# Refining a Nanobody Against a Bacterial N6-Adenine Methyltransferase

The target is N6-adenine methyltransferase from Bacteria, possibly one domain of it.

Target sequence: MQENHKNEQYFFNEKSQKELTGFLGNFNSICCLCTPSLGTHLESAKNNFTILDIDKRFENSKYFKFYDINKPRWLDHTFEVIICDPPFFNISLSTLFKAIRQLSHNNFEQKVMISYLSRRSNNIVNTFSKFNLNQSGYFPTYKTVQNCEKNDIEFFSNFKVNINQKD

Starting nanobody, numbered sequentially along the chain shown: QVQLQESGGGLVQAGGSLRLSCAASGRTDILTVMAWFRQTPGKEREFVAAINLNDDETLYADSVKGRLTISRGNAKNTVSLQMNVLKPDDTAVYYCAATRKGSPSEYLYWGQGTQVTVSS

The predicted pose of the binder on its target:
Amino acid sequence: MQENHKNEQYFFNEKSQKELTGFLGNFNSICCLCTPSLGTHLESAKNNFTILDIDKRFENSKYFKFYDINKPRWLDHTFEVIICDPPFFNISLSTLFKAIRQLSHNNFEQKVMISYLSRRSNNIVNTFSKFNLNQSGYFPTYKTVQNCEKNDIEFFSNFKVNINQKD
Amino acid sequence: QVQLQESGGGLVQAGGSLRLSCAASGRTDILTVMAWFRQTPGKEREFVAAINLNDDETLYADSVKGRLTISRGNAKNTVSLQMNVLKPDDTAVYYCAATRKGSPSEYLYWGQGTQVTVSS
């Protein structure tokens, strides 16, 4: 499936998808917000999950629900973990916070993982202070975008992200 | 453990009002969010309203906004759902639910439900 770069859609590469799906397999229910390619990889692992995105090419999944993060709303159920790879140049952190707050039903103990520019860590930590997000130390890699010092993407989380453990 | 018990359901005419109550017992100091859900036969359970027990911030489904109000009882382990201008579509079993500290944000505790029937 082709990436839609006009919508800032970039997919994780196979290495990172395997790392993330392996880690996420430890949870009973997962919300994939703005990361539908990762969500479809979870389908093969048979986890209980929901895919929230505006890209209707993913409608073939029974776990897909159309969701516009610019028109944030709640769902009738909540999730053990919300993982998000947002279009952060097109979506403000304030808008993202409003969406995740509603998805959690205002429960700030909601486990959250959000990929964001590592060099802008203060912005996301401050905006998500109620969720207590911090740098997780996990840097995913993408299919068509190379990481560099200026554009390093890191997951921020409020729980321990155990990926790439030492031997 | 935590137990939740709903009360206040019943039969009411369209346009009328009811007040539901949910009493929590047991280890209630660990609760973080309390919410109301409702379910009609043959349909999936739907979210109605939630209140965060730390800051009293509320969240409502669009279908009930302005008609239903969730609130805390006095410094007790009780939340209420004031239901005004009731419609036949509000007929359902109403459930109280709660989340806890130190767990995933999933609703772990549920009451048995109270029937609300709105006659036309």

The structures and the changes in binding described here are a computational model's predictions; none of them was measured.

## 1. Ser105Tyr

The first design replaces Ser105, in CDR3 of the binder, with tyrosine. The substitution is predicted to be deleterious, so the incumbent, here the starting nanobody, stays. Ser105 makes a backbone hydrogen bond to the target's Thr78, while its side chain hydrogen-bonds to and packs against the target's Gln110. With tyrosine, the model cannot settle on a reliable arrangement of the two proteins. A likely reason is size: tyrosine is far bulkier than serine and may not fit where serine does.

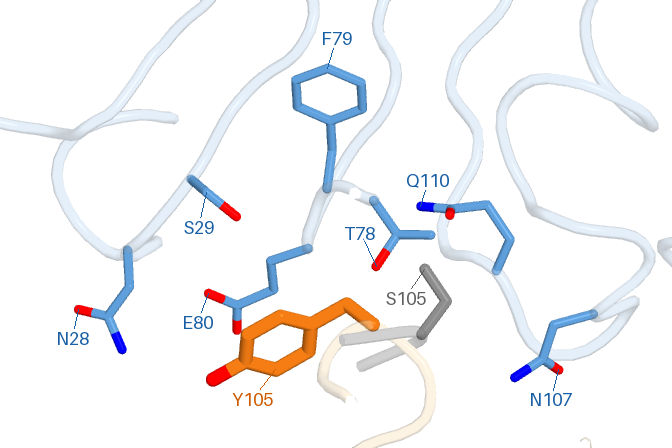
Ser105Tyr, with the old side chain in gray, the new one in orange and target residues, including Thr78 and Gln110, in blue. These views use one predicted model apiece and draw its polar contacts as dashes; the text follows the consensus of the predictions, so the two can differ.

## 2. Lys101Ala

Next, Lys101, also in CDR3, becomes alanine. The calculation strongly disfavors this, and the incumbent is unchanged. In the incumbent, Lys101 lies against the target's Glu109, a long, positively charged side chain beside a negatively charged one. Alanine is short and uncharged, and the predicted complex loses its definition. The loss of both reach and charge opposite Glu109 probably accounts for the result.

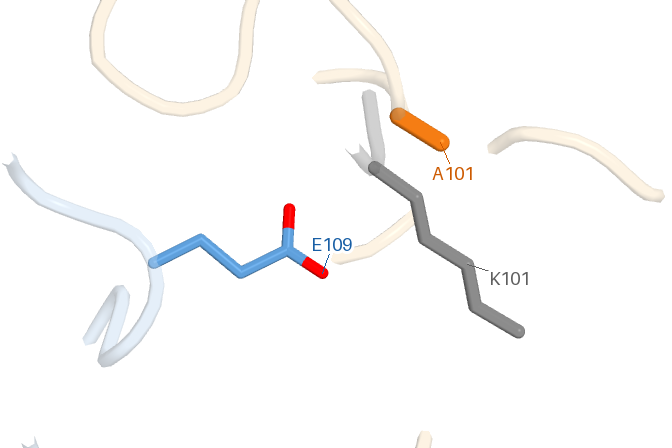
Lys101Ala, shown beside the target's Glu109.

## 3. Tyr107His

Here Tyr107, near the end of CDR3, is changed to histidine. The substitution is predicted to be deleterious and is not carried forward. Tyr107 both hydrogen-bonds to and stacks its bulk against the target's His105. His107 keeps no lasting contact with the target, and the whole binder shifts. Phe47 loses its backbone hydrogen bond to Asp76 and its packing on His105, and Leu59 also leaves His105. In partial exchange, Val33 reaches Asn106, while Ala50 and Leu59 move onto Trp74. Histidine's smaller side chain may simply not replace what tyrosine offers to His105.

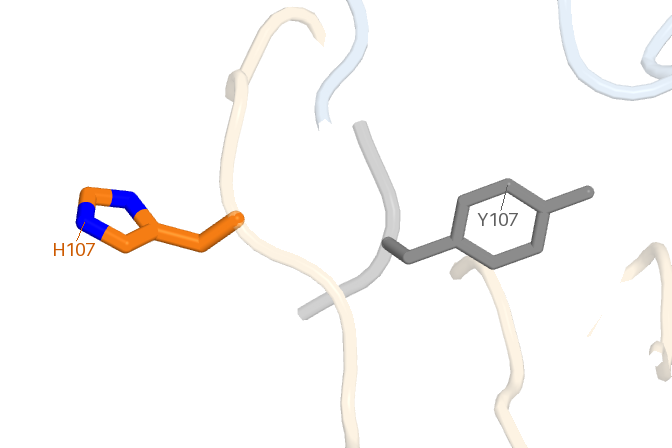
Tyr107His, with the old binder laid onto the new pose; no target residue lies close enough to be drawn.

## 4. Leu59Phe with Lys101Leu

This design makes two substitutions at once: Leu59 in CDR2 becomes phenylalanine, and Lys101 becomes leucine. Together they are predicted to be strongly deleterious, and the incumbent remains. Leu59 packs on the target's Gln102 and His105, and Lys101 on Glu109. Neither new side chain can be placed with confidence. Leucine at 101 restores some bulk compared with alanine but still carries no charge to face Glu109, which may contribute. The pair cannot show how much of the loss belongs to each change.

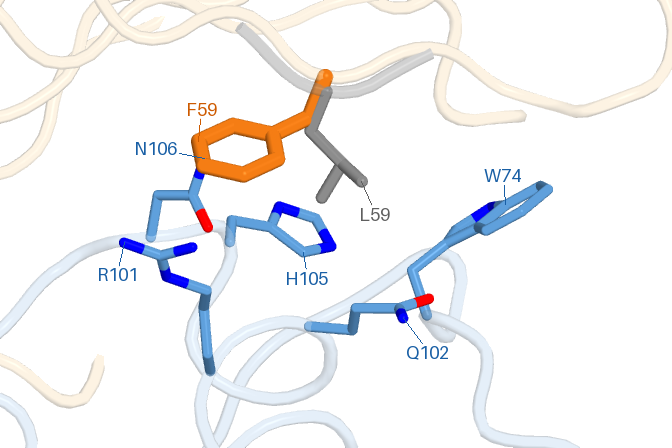
Leu59Phe, laid onto the earlier design's pose near the target's Gln102 and His105.

## 5. Glu106Asn

Glu106, another CDR3 residue, is replaced by asparagine. The predicted effect is neutral, so the incumbent is kept. Glu106 has only a slight contact with the target's Thr78, and Asn106 has the same. With so little at stake in the contact, exchanging a charged side chain for a neutral polar one plausibly changes little.

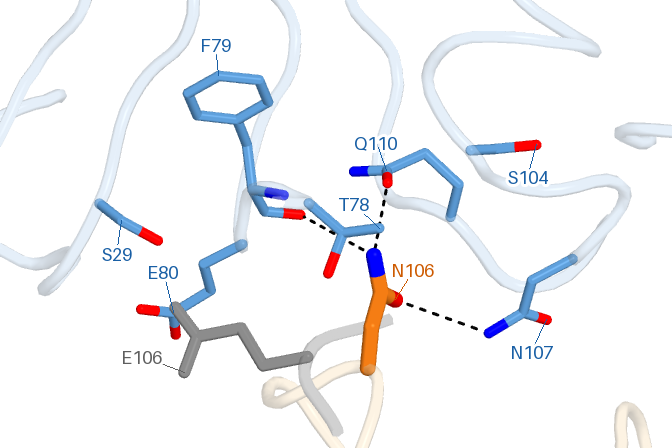
Glu106Asn, with nearby target residues including Thr78 and Glu80.

## 6. Tyr107Phe

Position 107 returns, this time with phenylalanine. The calculation strongly disfavors the substitution, and Tyr107 stays. Phenylalanine retains the aromatic ring and lacks only the hydroxyl group, yet the model no longer finds a dependable pose. Since phenylalanine's side chain cannot hydrogen-bond to His105 as tyrosine's does, that bond is probably important, and the ring alone is not enough.

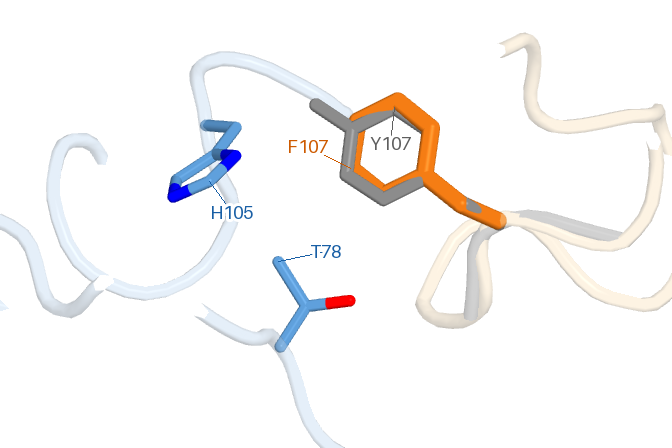
Tyr107Phe, laid onto the earlier design's pose beside the target's Thr78 and His105.

## 7. Thr32Val

In CDR1, Thr32 becomes valine. This is predicted to be strongly beneficial, and the design becomes the new incumbent. The local contacts hardly show why: residue 32 makes only marginal contact with the target's Asn107 and Glu109 both before and after. Elsewhere, the backbone of Thr58 gains a hydrogen bond to Asn106. Valine is similar in size to threonine but more hydrophobic, which may suit this spot, though the contacts do not explain so large an effect.

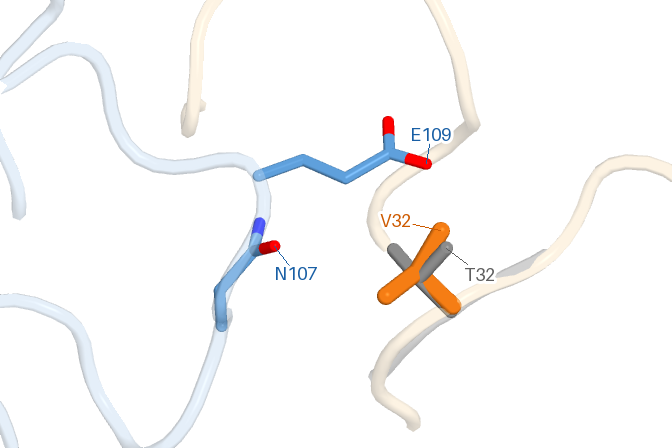
Thr32Val, near the target's Asn107 and Glu109.

## 8. Gly102Ala with Glu106Asn

Two CDR3 substitutions are now made on the Val32 incumbent: Gly102 to alanine and Glu106 to asparagine. The combination is predicted to be strongly deleterious and is set aside. Gly102 makes a backbone hydrogen bond to the target's Glu109, while Glu106 sits near Glu80, a residue of the same negative charge. Removing that repulsion might be expected to help, but the variant has no trustworthy pose. Glu106Asn was neutral alone in the earlier background, so suspicion falls on Gly102Ala, although this design does not isolate it.

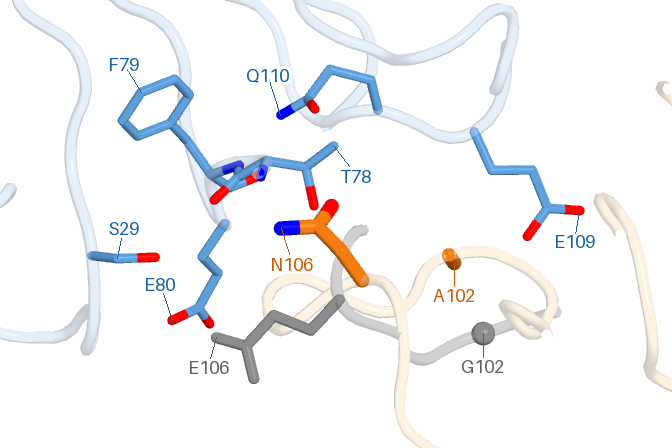
Gly102Ala and Glu106Asn, laid onto the earlier design's pose near target residues including Glu80 and Glu109.

## 9. Gly102Arg

Gly102 is next replaced, on its own, by arginine. The calculation strongly disfavors it, and the incumbent holds. The backbone hydrogen bond to Glu109 disappears, leaving Arg102 with just a glancing contact to that residue. Opposite charges alone would suggest an attraction here, but the modelled arginine does not realize it. Its large side chain is probably poorly accommodated where glycine has none.

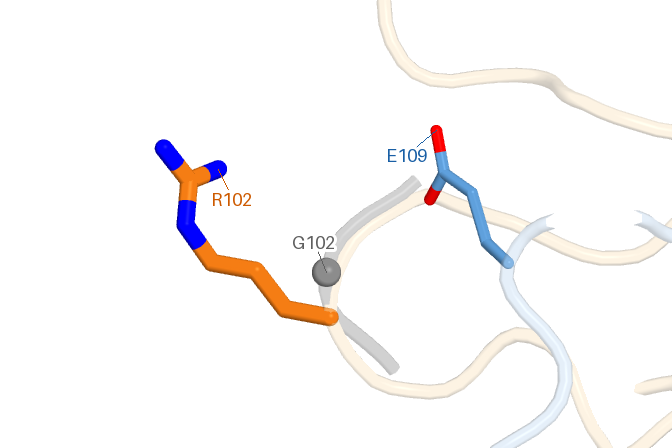
Gly102Arg, shown with the target's Glu109.

## 10. Ala50Val with Ser105Gly

This design pairs Ala50Val in CDR2 with Ser105Gly in CDR3. The pair is predicted to be beneficial and becomes the new incumbent. Ala50 only grazes the target's His105, whereas Val50 packs against it; Leu59 gives up its own packing there. Gly105 keeps the backbone hydrogen bond to Thr78 but loses the side-chain hydrogen bond and packing on Gln110. The larger hydrophobic surface of valine may be what helps, but the two substitutions are not separated, so neither can claim the gain.

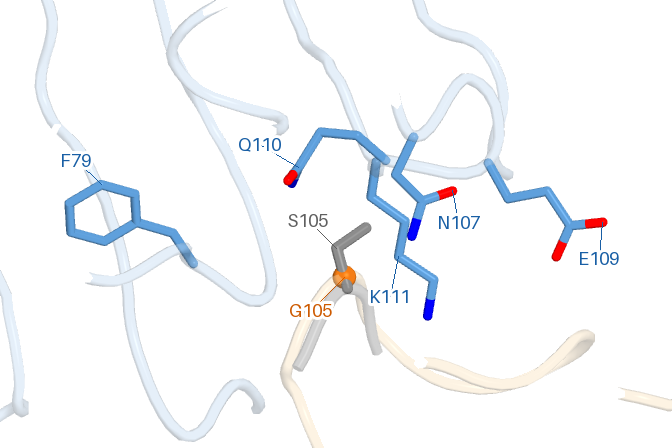
Ser105Gly, near target residues including Asn107 and Gln110.

## 11. Lys101Arg

Lys101 is exchanged for arginine, another long, positively charged residue. The substitution is predicted to be neutral, and the incumbent keeps its lysine. Arg101 still packs on Glu109 and is also modelled in a salt bridge with it. That extra interaction brings no predicted advantage. The similar outcome fits the shared length and charge of the two side chains.

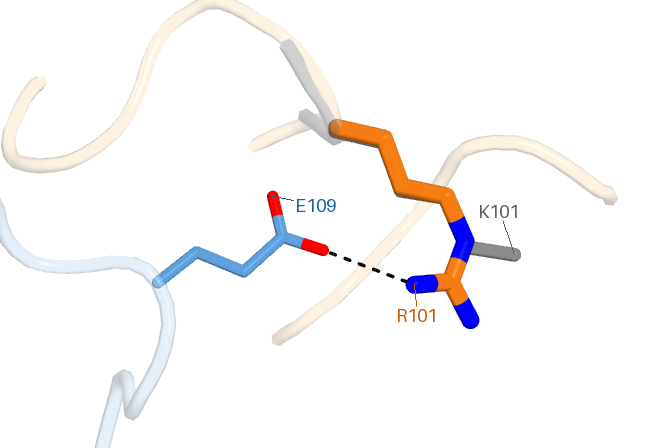
Lys101Arg, facing the target's Glu109.

## 12. Leu59Phe

Leu59Phe is now tried by itself. It is strongly disfavored by the calculation, and Leu59 is retained. In the current incumbent, Leu59 packs on the target's Trp74 and Gln102. Phe59 holds both contacts and adds Asn106, yet Val50 loses His105 and Ala61 loses Trp74. The bulkier ring may gain its own contact at its neighbors' expense.

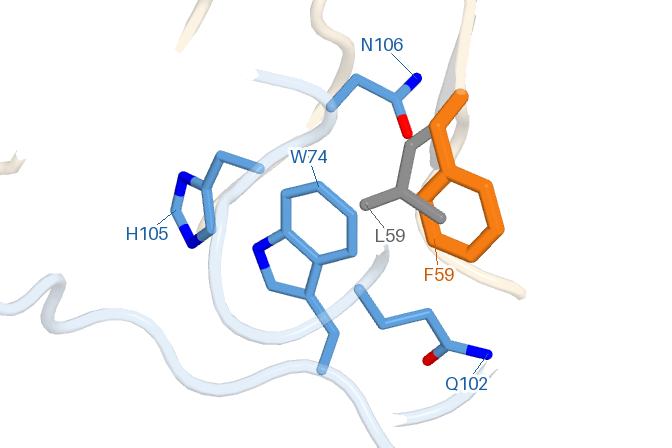
Leu59Phe, surrounded by the target's Trp74, Gln102, His105 and Asn106.

## 13. Leu59Thr with Glu106Arg

Leu59 becomes threonine while Glu106 becomes arginine. Together these are predicted to be strongly deleterious, so the incumbent is unchanged. Leu59 packs on Trp74 and Gln102; Glu106 hydrogen-bonds to the target's Ser29 but also lies near the like-charged Glu80. The model gives no reliable placement for either replacement. Threonine is smaller and more polar than leucine, which could weaken packing on Trp74, but the design cannot divide the blame between the two positions.

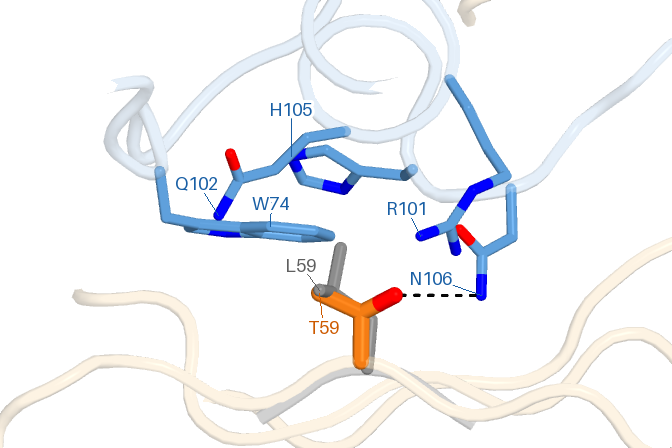
Leu59Thr, near target residues including Trp74 and Gln102.

## 14. Glu57Ser

In CDR2, Glu57 is replaced by serine. The change is predicted to be beneficial, and this design becomes the incumbent. Glu57 is modelled in a salt bridge with the target's Arg101 in the starting design, but in the latest incumbent it makes only a faint contact with Asn106. Ser57 hydrogen-bonds to Asn106. A small, neutral polar side chain appears to suit this polar neighbor better than a charged one.

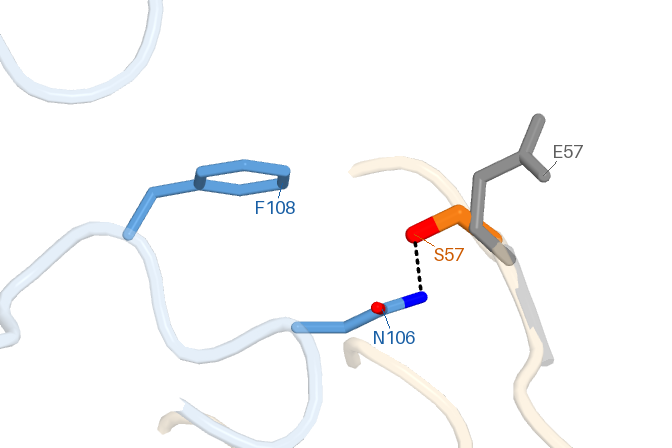
Glu57Ser, beside the target's Asn106 and Phe108.

## 15. Lys101Tyr

Finally, Lys101 becomes tyrosine. The substitution is predicted to be deleterious, and the incumbent stands. Tyr101 still packs on Glu109, but other contacts rearrange. Phe47 and Val50 lose His105, and the backbone hydrogen bond to Asn106 passes from Thr58 to Ser57. Val50 gains Trp74, and Leu59 gains Asn106. Tyrosine supplies bulk but no positive charge for Glu109, a plausible reason for the loss.

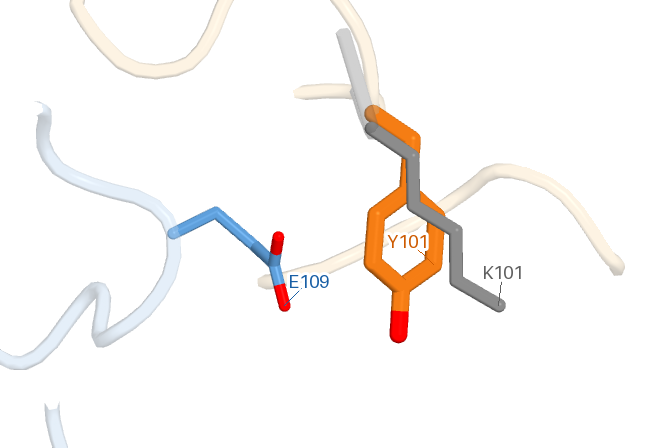
Lys101Tyr, packed near the target's Glu109.

## The final design

The best design overall is the incumbent from design 14, which carries Thr32Val, Ala50Val, Glu57Ser and Ser105Gly. It is predicted to bind far better than the starting nanobody, and its modelled interface is confident.

Final nanobody sequence: QVQLQESGGGLVQAGGSLRLSCAASGRTDILVVMAWFRQTPGKEREFVAVINLNDDSTLYADSVKGRLTISRGNAKNTVSLQMNVLKPDDTAVYYCAATRKGSPGEYLYWGQGTQVTVSS

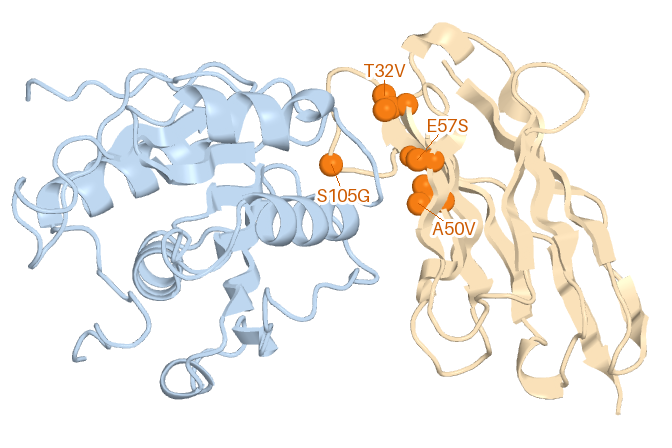
The final complex, with the target in pale blue, the binder in pale orange and the side chains that differ from the start as orange spheres.

## What this target wants from a binder

The predictions favor a long, positively charged side chain at position 101, facing the target's Glu109. Lysine and arginine score alike there, while alanine and tyrosine each lose; leucine also fails, but only in a pair. At 107 they favor tyrosine, which combines a ring with a hydrogen bond to His105. Neither phenylalanine nor histidine replaces it.

Position 102 is best left as glycine, whose backbone bonds to Glu109. Arginine fails there alone, and alanine fails in a pair. Position 59 favors leucine against Trp74 and Gln102: phenylalanine is strongly disfavored alone, and threonine fails alongside another change.

Valine at 32 is strongly favored, for reasons the contacts leave unclear. Serine at 57 is favored for its hydrogen bond to Asn106. Valine at 50 and glycine at 105 are favored together, with their separate shares unknown, while bulky tyrosine at 105 is best avoided. Position 106 tolerates asparagine, but arginine there appears only in a failed pair.

Other modelled contacts, such as Asp55 with Lys130, Asn52 with the backbone of Asn106 and Thr99 with Asn107, are never tested by substitution. Keeping them is a cautious choice, not a demonstrated need.